# Case Study: A Three-Helix Minibinder on a DsrE/DsrF-like Protein

The target is a DsrE/DsrF-like family protein from Gammaproteobacteria; the sequence used may be one domain of it. The binder is a minibinder of 94 residues.

Target: MAKDSNDPTRRQFLAGAGGLAGALVLTPTVRAAEDRPSFPGEDPEVRIVFQINRDDPDYYGQILFSMGEILRQLDNQARLVAVGFGPGLRMLLKDPPETVSGELSDRIRSLMVYDADFRACRNTMDAMGLTDEELLDGVSPVPAGVLEMAQLQQEGYSYVAW
Starting design: DDDELSEEEEKKILEQLKEKFKKFLKKYMDYFDDGHKHDDGHKKYLKDLLKGVEDLNDELSEKSKRFKHNKKELRKLRQKINKLRRNLRYLIAR

Co-folded model of the target and the binder:
């Protein structure tokens, strides 16, 4: 039984008297500056690696949705890497099969705006007769997907599978 | 004399630019979560967002003229801004 969650949190974030006339400022509330990088890809609070090894649109959608949700929850302070191998490599193609909708490809491109990295297993590419030019722009080939997964975890990435 | 920025003044300006860009990233995430729709309302949203991001890019270019100590960090921020600009243009055009 978890018994540590009962402490009331007295965080009075911003009791600021919203609605004060003339004080309506559209500038975002700036958190107290700690002398740290505050931006995605520079000093992430979490590092997460995703395995993509099935050619299944629901599977793809769940992974991409989760990546977006992590970025939203952590205010973009996350380093996300997705490694495609086996049948899952097809999600990373410039001209993918019909199991990868244009919307799924658009989501991949959108996540790259937030510095999410998508990496493709060279061994899978070779087995499928694919070249680097058939990958979506921004996708990085790596020698072996399984090895990439292991190396990222040794660097402190948390592994998440669907 | 007054044209020179100290390293601390540059860092402050850089953080302000980053916070503005973060606001645009949040607005883009809302479009992402709404399913990348193509109707006229969503295209209008993307065009308005692109205009805001273009204005930020212009501000970065203007402020960069006075930077001396943190030019690499500005370049990194411009690269992130350009990723968003390129993607917005792609979505608007298709």
């Amino acid at each position: 039984m978890a018994k540590d969650s009962n402490d009331p949190t007295r965080r009075q974030f911003l009791a600021g008297a919203g609605g004060l006339a003339g004080a309506l400022v559209l500038t975002p509330t700036v958190r107290a500056a700690e002398d740290r990088p505050s931006f995605p890809g520079e000093d992430p609070e979490v590092r997460i690696v995703f395995q993509i090894n099935r050619d299944d649109p629901d599977y793809y959608g769940q992974i991409l949705f989760s990546m977006g949700e992590i970025l939203r929850q952590l205010d973009n302070q996350a380093r996300l890497v997705a490694v495609g191998f086996g049948p899952g490599l097809r999600m990373l193609l410039k001209d993918p099969p019909e199991t990868v909708s244009g919307e799924l490809s658009d989501r991949i491109r959108s996540l790259m705006v937030y510095d999410a990295d998508f990496r493709a297993c060279r061994n899978t590419m070779d087995a499928m007769g694919l070249t680097d030019e058939e990958l979506l722009d921004g996708v990085s080939p790596v020698p072996a997907g399984v090895l990439e997964m292991a190396q990222l975890q040794q660097e402190g990435y948390s592994y998440v599978a669907w | 004399d007054d044209d020179e920025l100290s390293e601390e003044e540059e860092k402050k300006i850089l953080e302000q630019l980053k916070e503005k860009f973060k606001k645009f990233l949040k607005k883009y995430m809302d479009y992402f979560d709404d399913g990348h729709k193509h109707d006229d309302g969503h295209k209008k949203y993307l065009k308005d967002l692109l205009k805001g991001v273009e204005d930020l890019n212009d501000e970065l270019s203007e402020k960069s003229k006075r930077f001396k100590h943190n030019k690499k960090e500005l370049r990194k921020l411009r690269q992130k801004i350009n990723k968003l600009r390129r993607n917005l243009r792609y979505l608007i055009a298709r």

The site mixes greasy and charged surface. The target's F39, P40, L111, V113 and Y114 offer hydrophobic contact, while D75, D106 and D115 supply negative charge and R72, R107 and R109 positive charge. The binder meets it with helices 1 and 3 and a few loop residues; helix 2 stays out of contact. All structures and outcomes here are computed, not measured: they come from predicted complexes judged at the binding interface. Each design below changes the running best, which at first is the starting design.

## 1. K83E/L84K

Both swaps sit on helix 3. K83 forms a salt bridge with the target's D115, and L84 rests on its V113. The design is expected to be a much weaker binder, and the running best stays. The prediction no longer settles on a dependable placement, so no new contacts can be read. A likely factor is charge: E83 would face D115 with the same sign.

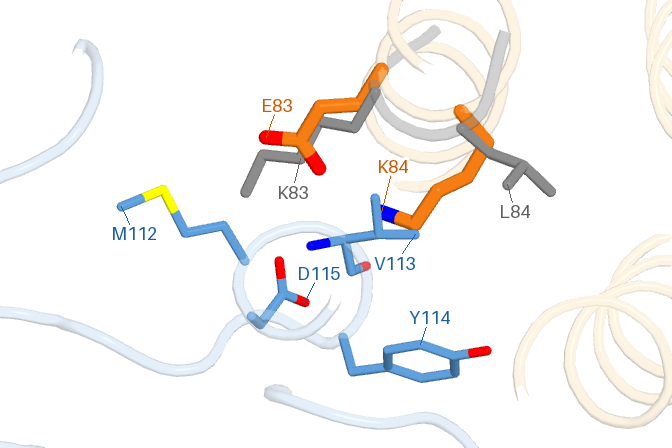
K83E and L84K laid onto the earlier design's pose, with old side chains gray, new ones orange and the target's M112, V113, Y114 and D115 blue. The close-ups each come from a single predicted structure, whose polar contacts are dashed; the discussion ignores those that don't recur across predictions.

## 2. E15F/K18S/F32H

Three swaps fall on helix 1. E15 only grazes the target's R36, K18 lies against F39, and F32 presses on R107, S110 and L111. The design scores far below the running best, which is kept. Again the binder finds no reliable position. Exchanging F32 for the more polar histidine probably costs hydrophobic contact, but the three effects cannot be separated.

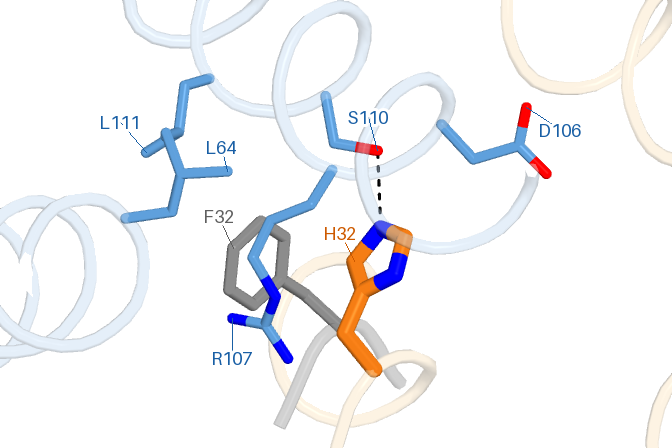
F32H beside the target's L64, D106, R107, S110 and L111.

## 3. K18P/L25M

K18 covers the target's F39. L25 sits against P40 and Y114, and its backbone hydrogen-bonds to Y114. Together the swaps are predicted to be very harmful, so the running best is unchanged. The placement is too uncertain to interpret. Proline tends to disrupt helices, which may be part of the trouble at position 18.

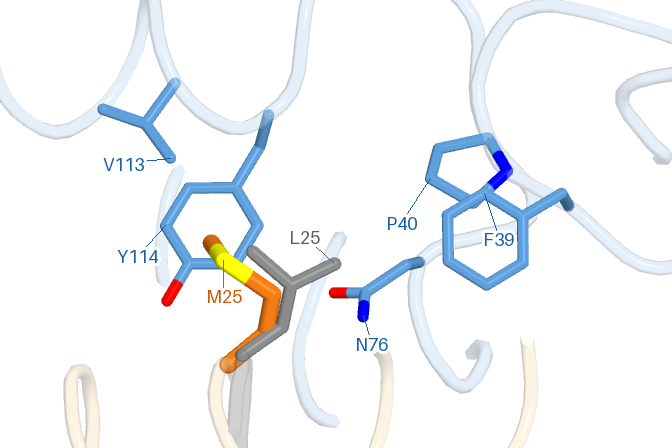
L25M laid onto the earlier design's pose, near the target's F39, P40, N76, V113 and Y114.

## 4. H36Y/N87F

H36, in a loop, touches the target's D106, R107 and S110 and hydrogen-bonds to S110. N87, on helix 3, lies against R109 and V113. The modelled interaction gets weaker, and the running best stands. F87 gains contacts with D106 and S110, but Y36 keeps only D106. The whole pose shifts, and F32 loses L111 while K80 loses its hydrogen bond to the backbone of P40. The added bulk may force that shift, though the contacts don't say which swap is responsible.

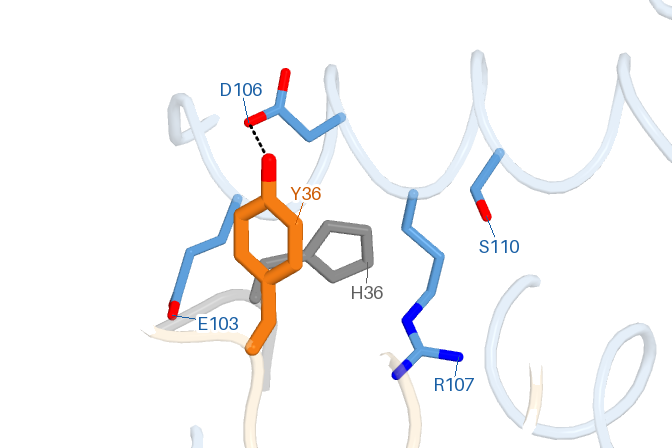
H36Y near the target's E103, D106, R107 and S110.

## 5. E19R/H36F

E19, on helix 1, has no steady contact with the target; H36 has the contacts just described. This design is expected to be a stronger binder and becomes the running best. R19 now lies on the target's P37. F36 gives up the hydrogen bond to S110 but touches E103 as well as D106, R107 and S110, and N87 gains a hydrogen bond to S110. Phenylalanine's larger nonpolar ring plausibly helps, although E19R arrives with it.

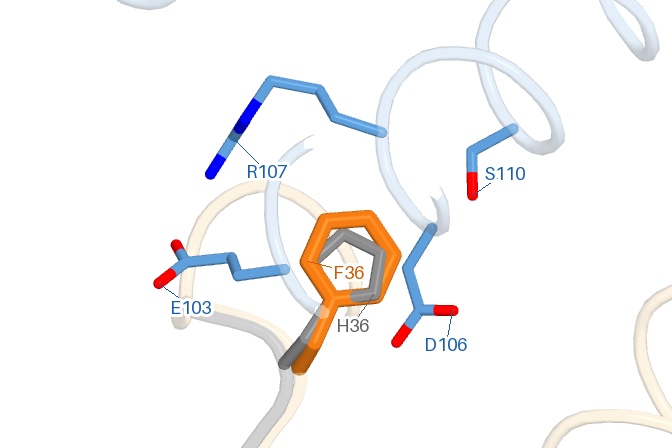
H36F near the target's E103, D106, R107 and S110.

## 6. L25M/G35Y

L25 again contributes its contacts with the target's P40 and Y114, along with its backbone hydrogen bond. G35, in the loop, only grazes E103 and R107. The pair is computed to be unfavorable, and the running best holds. M25 keeps Y114 and the backbone bond and adds V113, but loses P40. Y35 makes only slight contact with D106, and F36 comes away from S110. Several contacts appear elsewhere, so the tally doesn't fully explain the decline.

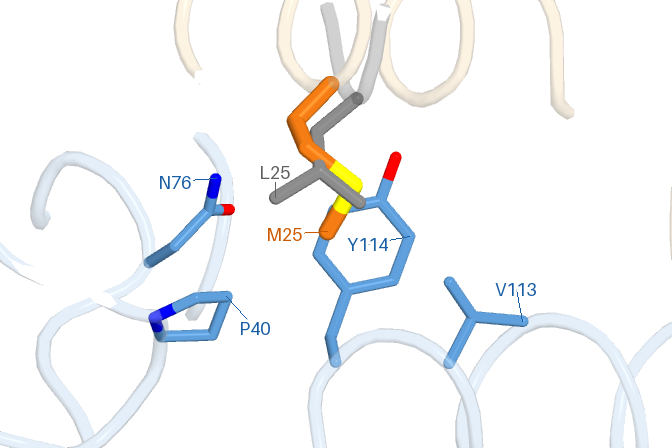
L25M near the target's P40, N76, V113 and Y114.

## 7. F24A/Y28F/D48E

F24 on helix 1 and D48 on helix 2 have no steady target contact. Y28, on helix 1, lies against the target's S110 and Y114 and hydrogen-bonds to S110. The trio is predicted to be helpful and is carried forward as the running best. F28 loses the hydrogen bond yet keeps both neighbors, while E15 gains a salt bridge with R36. The hydroxyl of Y28 therefore seems dispensable here, though the gain can't be assigned to any one swap.

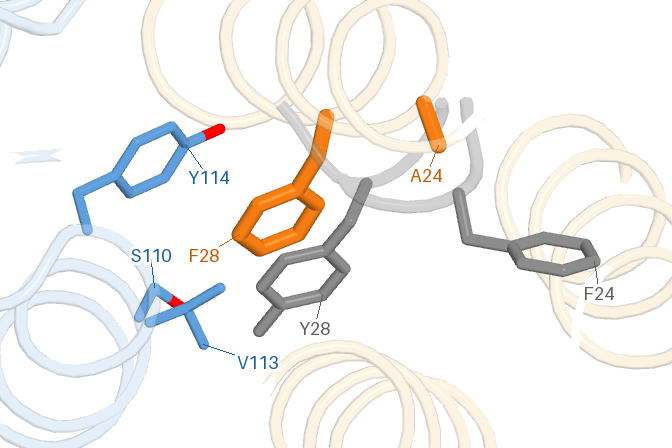
Y28F and F24A near the target's S110, V113 and Y114.

## 8. F36Y/R94H

F36 touches the target's D106, R107 and S110. R94, in a loop at the end of the chain, forms a salt bridge with D106. The design scores far below the running best, which remains in place. Neither Y36 nor H94 keeps a steady contact, and K26 loses its salt bridge with D75. Histidine carries positive charge less reliably than arginine, a probable handicap beside D106.

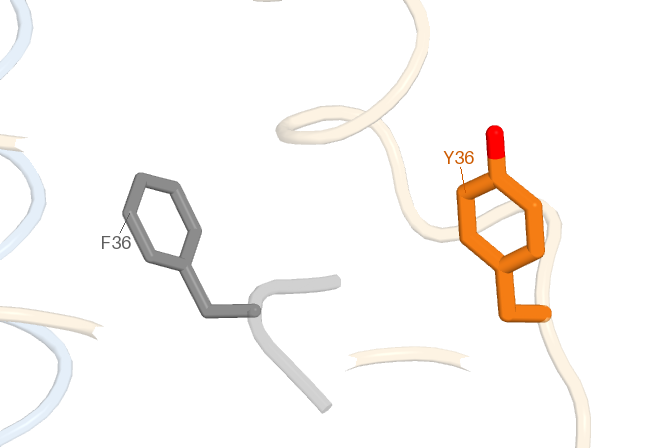
F36Y, with the old binder laid onto the new pose and no target residue close enough to be drawn.

## 9. E73Y/L91V

Both positions are on helix 3. E73 just brushes the target's F39, and L91 lies against D106. The modelled interaction gets much weaker, so nothing is carried forward. The model gives no trustworthy pose. Valine is smaller than leucine and may leave L91's place poorly filled, but E73Y could equally be to blame.

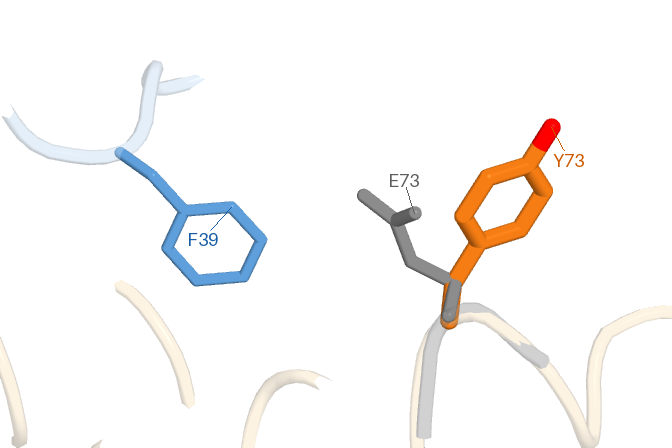
E73Y laid onto the earlier design's pose, near the target's F39.

## 10. K11E/R19I

On helix 1, K11 sits near the target's R36, a like charge, and R19 lies on P37. The design scores level with the running best, which is retained. I19 still covers P37, while E11 makes no steady contact and E15 loses its salt bridge with R36. Contact with P37 evidently doesn't require a charged side chain.

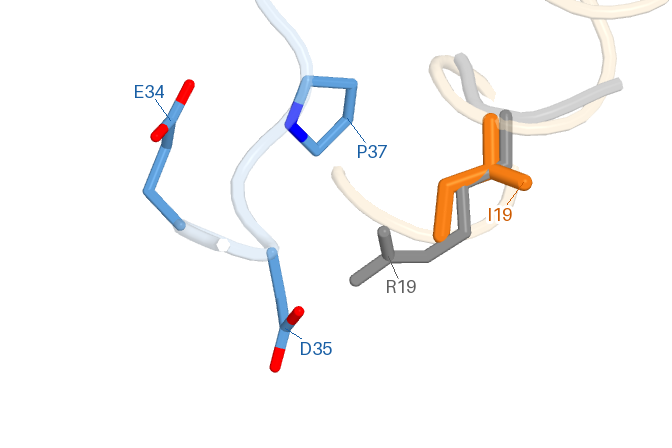
R19I near the target's E34, D35 and P37.

## 11. M29L/K83N/Y90V

M29, on helix 1, touches the target's L71, R72 and Y114. On helix 3, K83 reaches M112 and V113 and hydrogen-bonds to the backbone of M112, while Y90 lies on R109. The combination is computed to be highly unfavorable, and the running best stays. L29 preserves every contact of M29, but N83 barely meets V113 and V90 has only a faint touch on D106. The shorter N83 and the lost ring at 90 are the likelier causes.

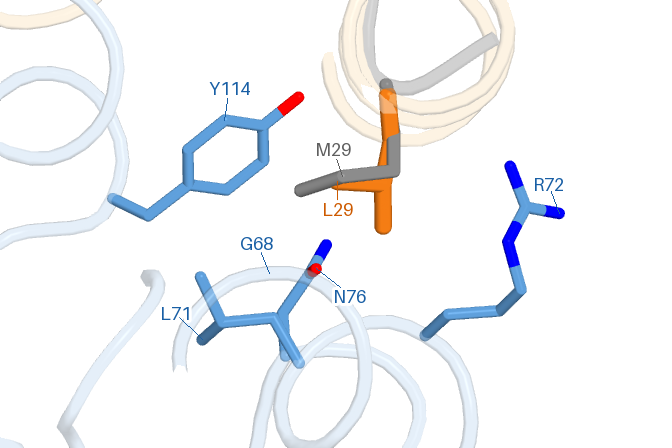
M29L near the target's G68, L71, R72, N76 and Y114.

## 12. L91Q/R94H

L91 and R94 both lie against the target's D106, with R94 also forming a salt bridge to it. This design is expected to be a much weaker binder and is not kept. Q91 hydrogen-bonds to D106, but H94 makes no steady contact. One new hydrogen bond apparently doesn't repay the lost nonpolar surface and salt bridge.

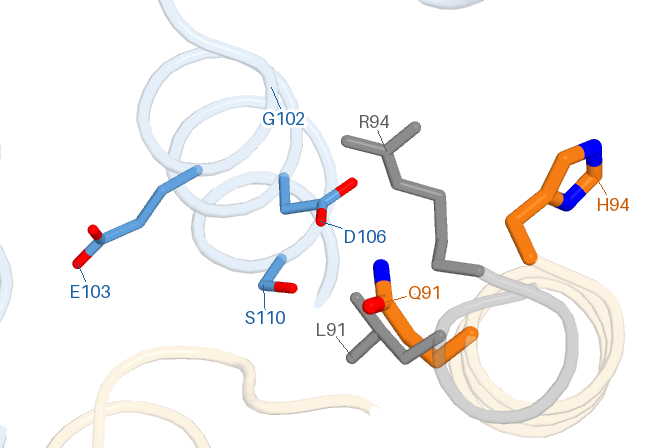
L91Q and R94H near the target's G102, E103, D106 and S110.

## 13. L25V/L84V/Y90G

L25 touches the target's P40 and Y114, L84 touches V113, and Y90 touches R109. The three swaps together are predicted to be very harmful; the running best is unchanged. V25 keeps Y114 but not P40, V84 stays on V113, and G90 hardly meets R109. Every swap trims a side chain, so lost contact surface is a reasonable suspect, despite new contacts such as F21 on F39.

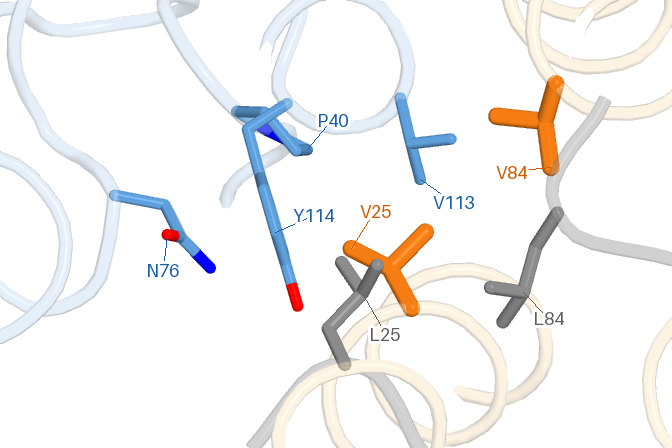
L25V and L84V near the target's P40, N76, V113 and Y114.

## 14. R19K/G35N/L77A

R19 lies on the target's P37, G35 grazes E103 and R107, and L77, on helix 3, covers F39. The design scores below the running best and is set aside. K19 and A77 keep their neighbors, and N35 gains a hydrogen bond to R107. However, K76 loses both F39 and its salt bridge with E42. Alanine's smaller nonpolar surface may cover F39 less well.

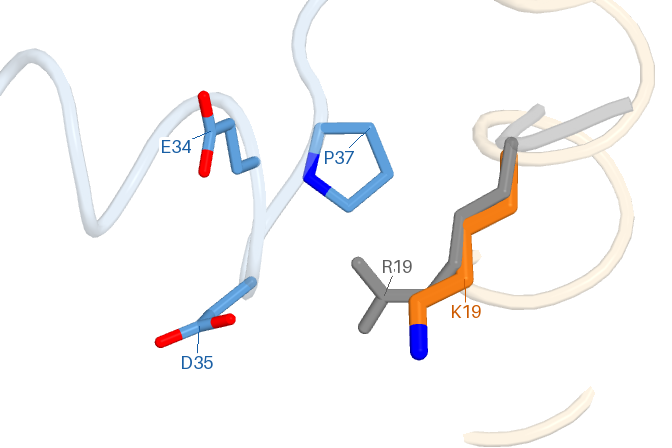
R19K near the target's E34, D35 and P37.

## 15. K26Y/D33S

On helix 1, K26 forms a salt bridge with the target's D75. D33 forms one with R72 but also sits near E69, a like charge. The pair proves harmless in the prediction, with no real change, and the running best is kept. Y26 still touches D75 and hydrogen-bonds to it, while S33 has only marginal contact. Losing both attraction and repulsion at 33 may roughly balance.

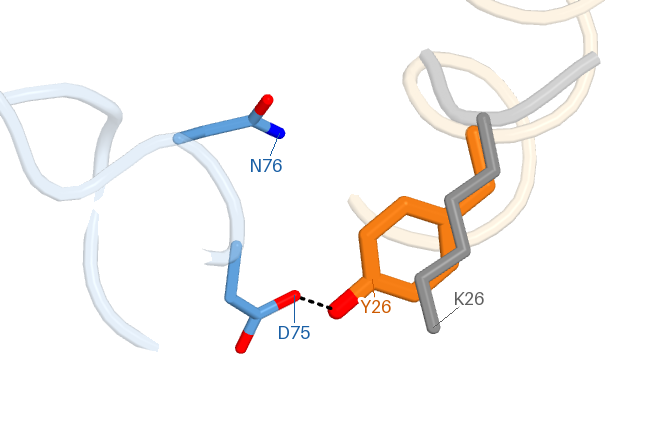
K26Y near the target's D75 and N76.

## 16. K27V/Y45W

K27 on helix 1 and Y45 on helix 2 have no steady target contact. The modelled interaction gets stronger, and this design becomes the running best. V27 and W45 still don't touch the target. Elsewhere, the backbone of F32 hydrogen-bonds to R107, its ring reaches Y114, and H38 hydrogen-bonds to D106. The effect must be indirect, and the contacts don't reveal how it arises.

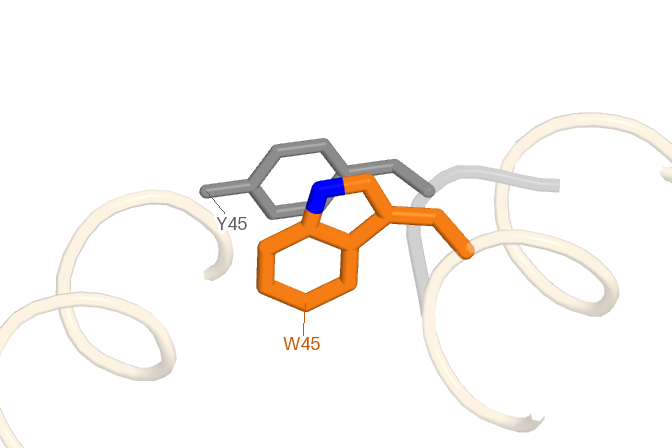
Y45W, with no target residue close enough to be drawn.

## 17. M29G/F32W/L91N

M29 touches the target's R72 and Y114, F32 has R107, S110, L111 and Y114, and L91 lies on D106. The design scores far below the running best, which stands. G29 retains only its backbone hydrogen bond to Y114. W32 gains G68 but loses Y114 and the backbone bond to R107, and N91 scarcely meets D106. Removing nonpolar side chains at 29 and 91 probably hurts, though F32W shares the result.

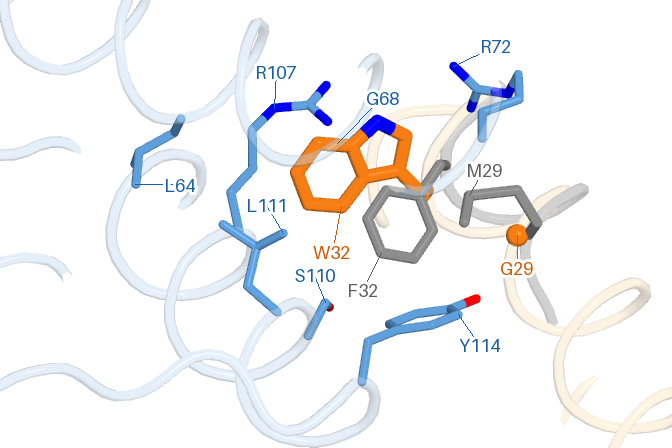
F32W and M29G, with the old binder laid onto the new pose, near the target's L64, G68, R72, R107, S110, L111 and Y114.

## The Final Design

The overall best is the K27V/Y45W design, which also carries E19R, H36F, F24A, Y28F and D48E. It is predicted to be a far stronger binder than the starting design.

Final design: DDDELSEEEEKKILEQLKRKFKKALKVFMDYFDDGFKHDDGHKKWLKELLKGVEDLNDELSEKSKRFKHNKKELRKLRQKINKLRRNLRYLIAR

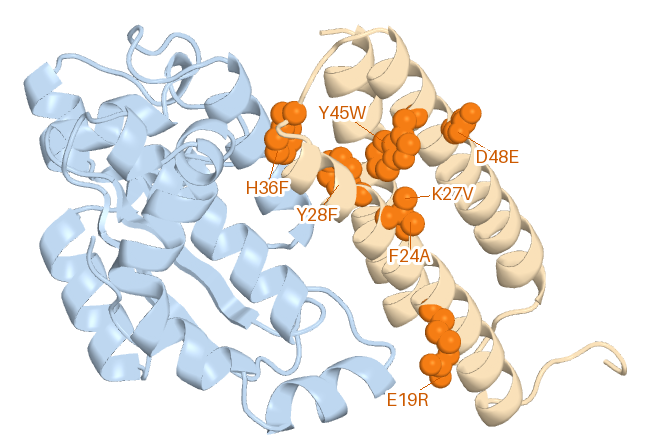
The whole final complex, target pale blue and binder pale orange, with the side chains that differ from the start as orange spheres.

## What This Target Wants from a Binder

The predictions favor a nonpolar core on helix 1. L25 and M29 serve the target's Y114, while F28, F32 and F36 line the surface around S110, with F32 and F36 also touching R107. Phenylalanine at 36 appears in a gain; both designs with tyrosine there fall, each with a partner swap. On helix 3, L77 covers F39, L84 meets V113 and L91 meets D106. Valine, glutamine and asparagine at 91 all accompany large losses, but never alone.

Charge matters around this core. The predictions favor K22 and K26 near D75, and R94 beside D106, where histidine twice coincides with a large drop. K83 looks best left as lysine, and Y90 as an aromatic neighbor for R109. Position 26 is more forgiving, since tyrosine is tolerated alongside D33S, and position 19 accepts isoleucine alongside K11E.

What the predictions disfavor is trimming or polarizing the nonpolar positions, placing negative charge near D115, and risking proline within helix 1. Because every design combines swaps, these are leanings, not isolated effects. Residues away from the interface deserve attention too: the last gain comes from two that never touch the target.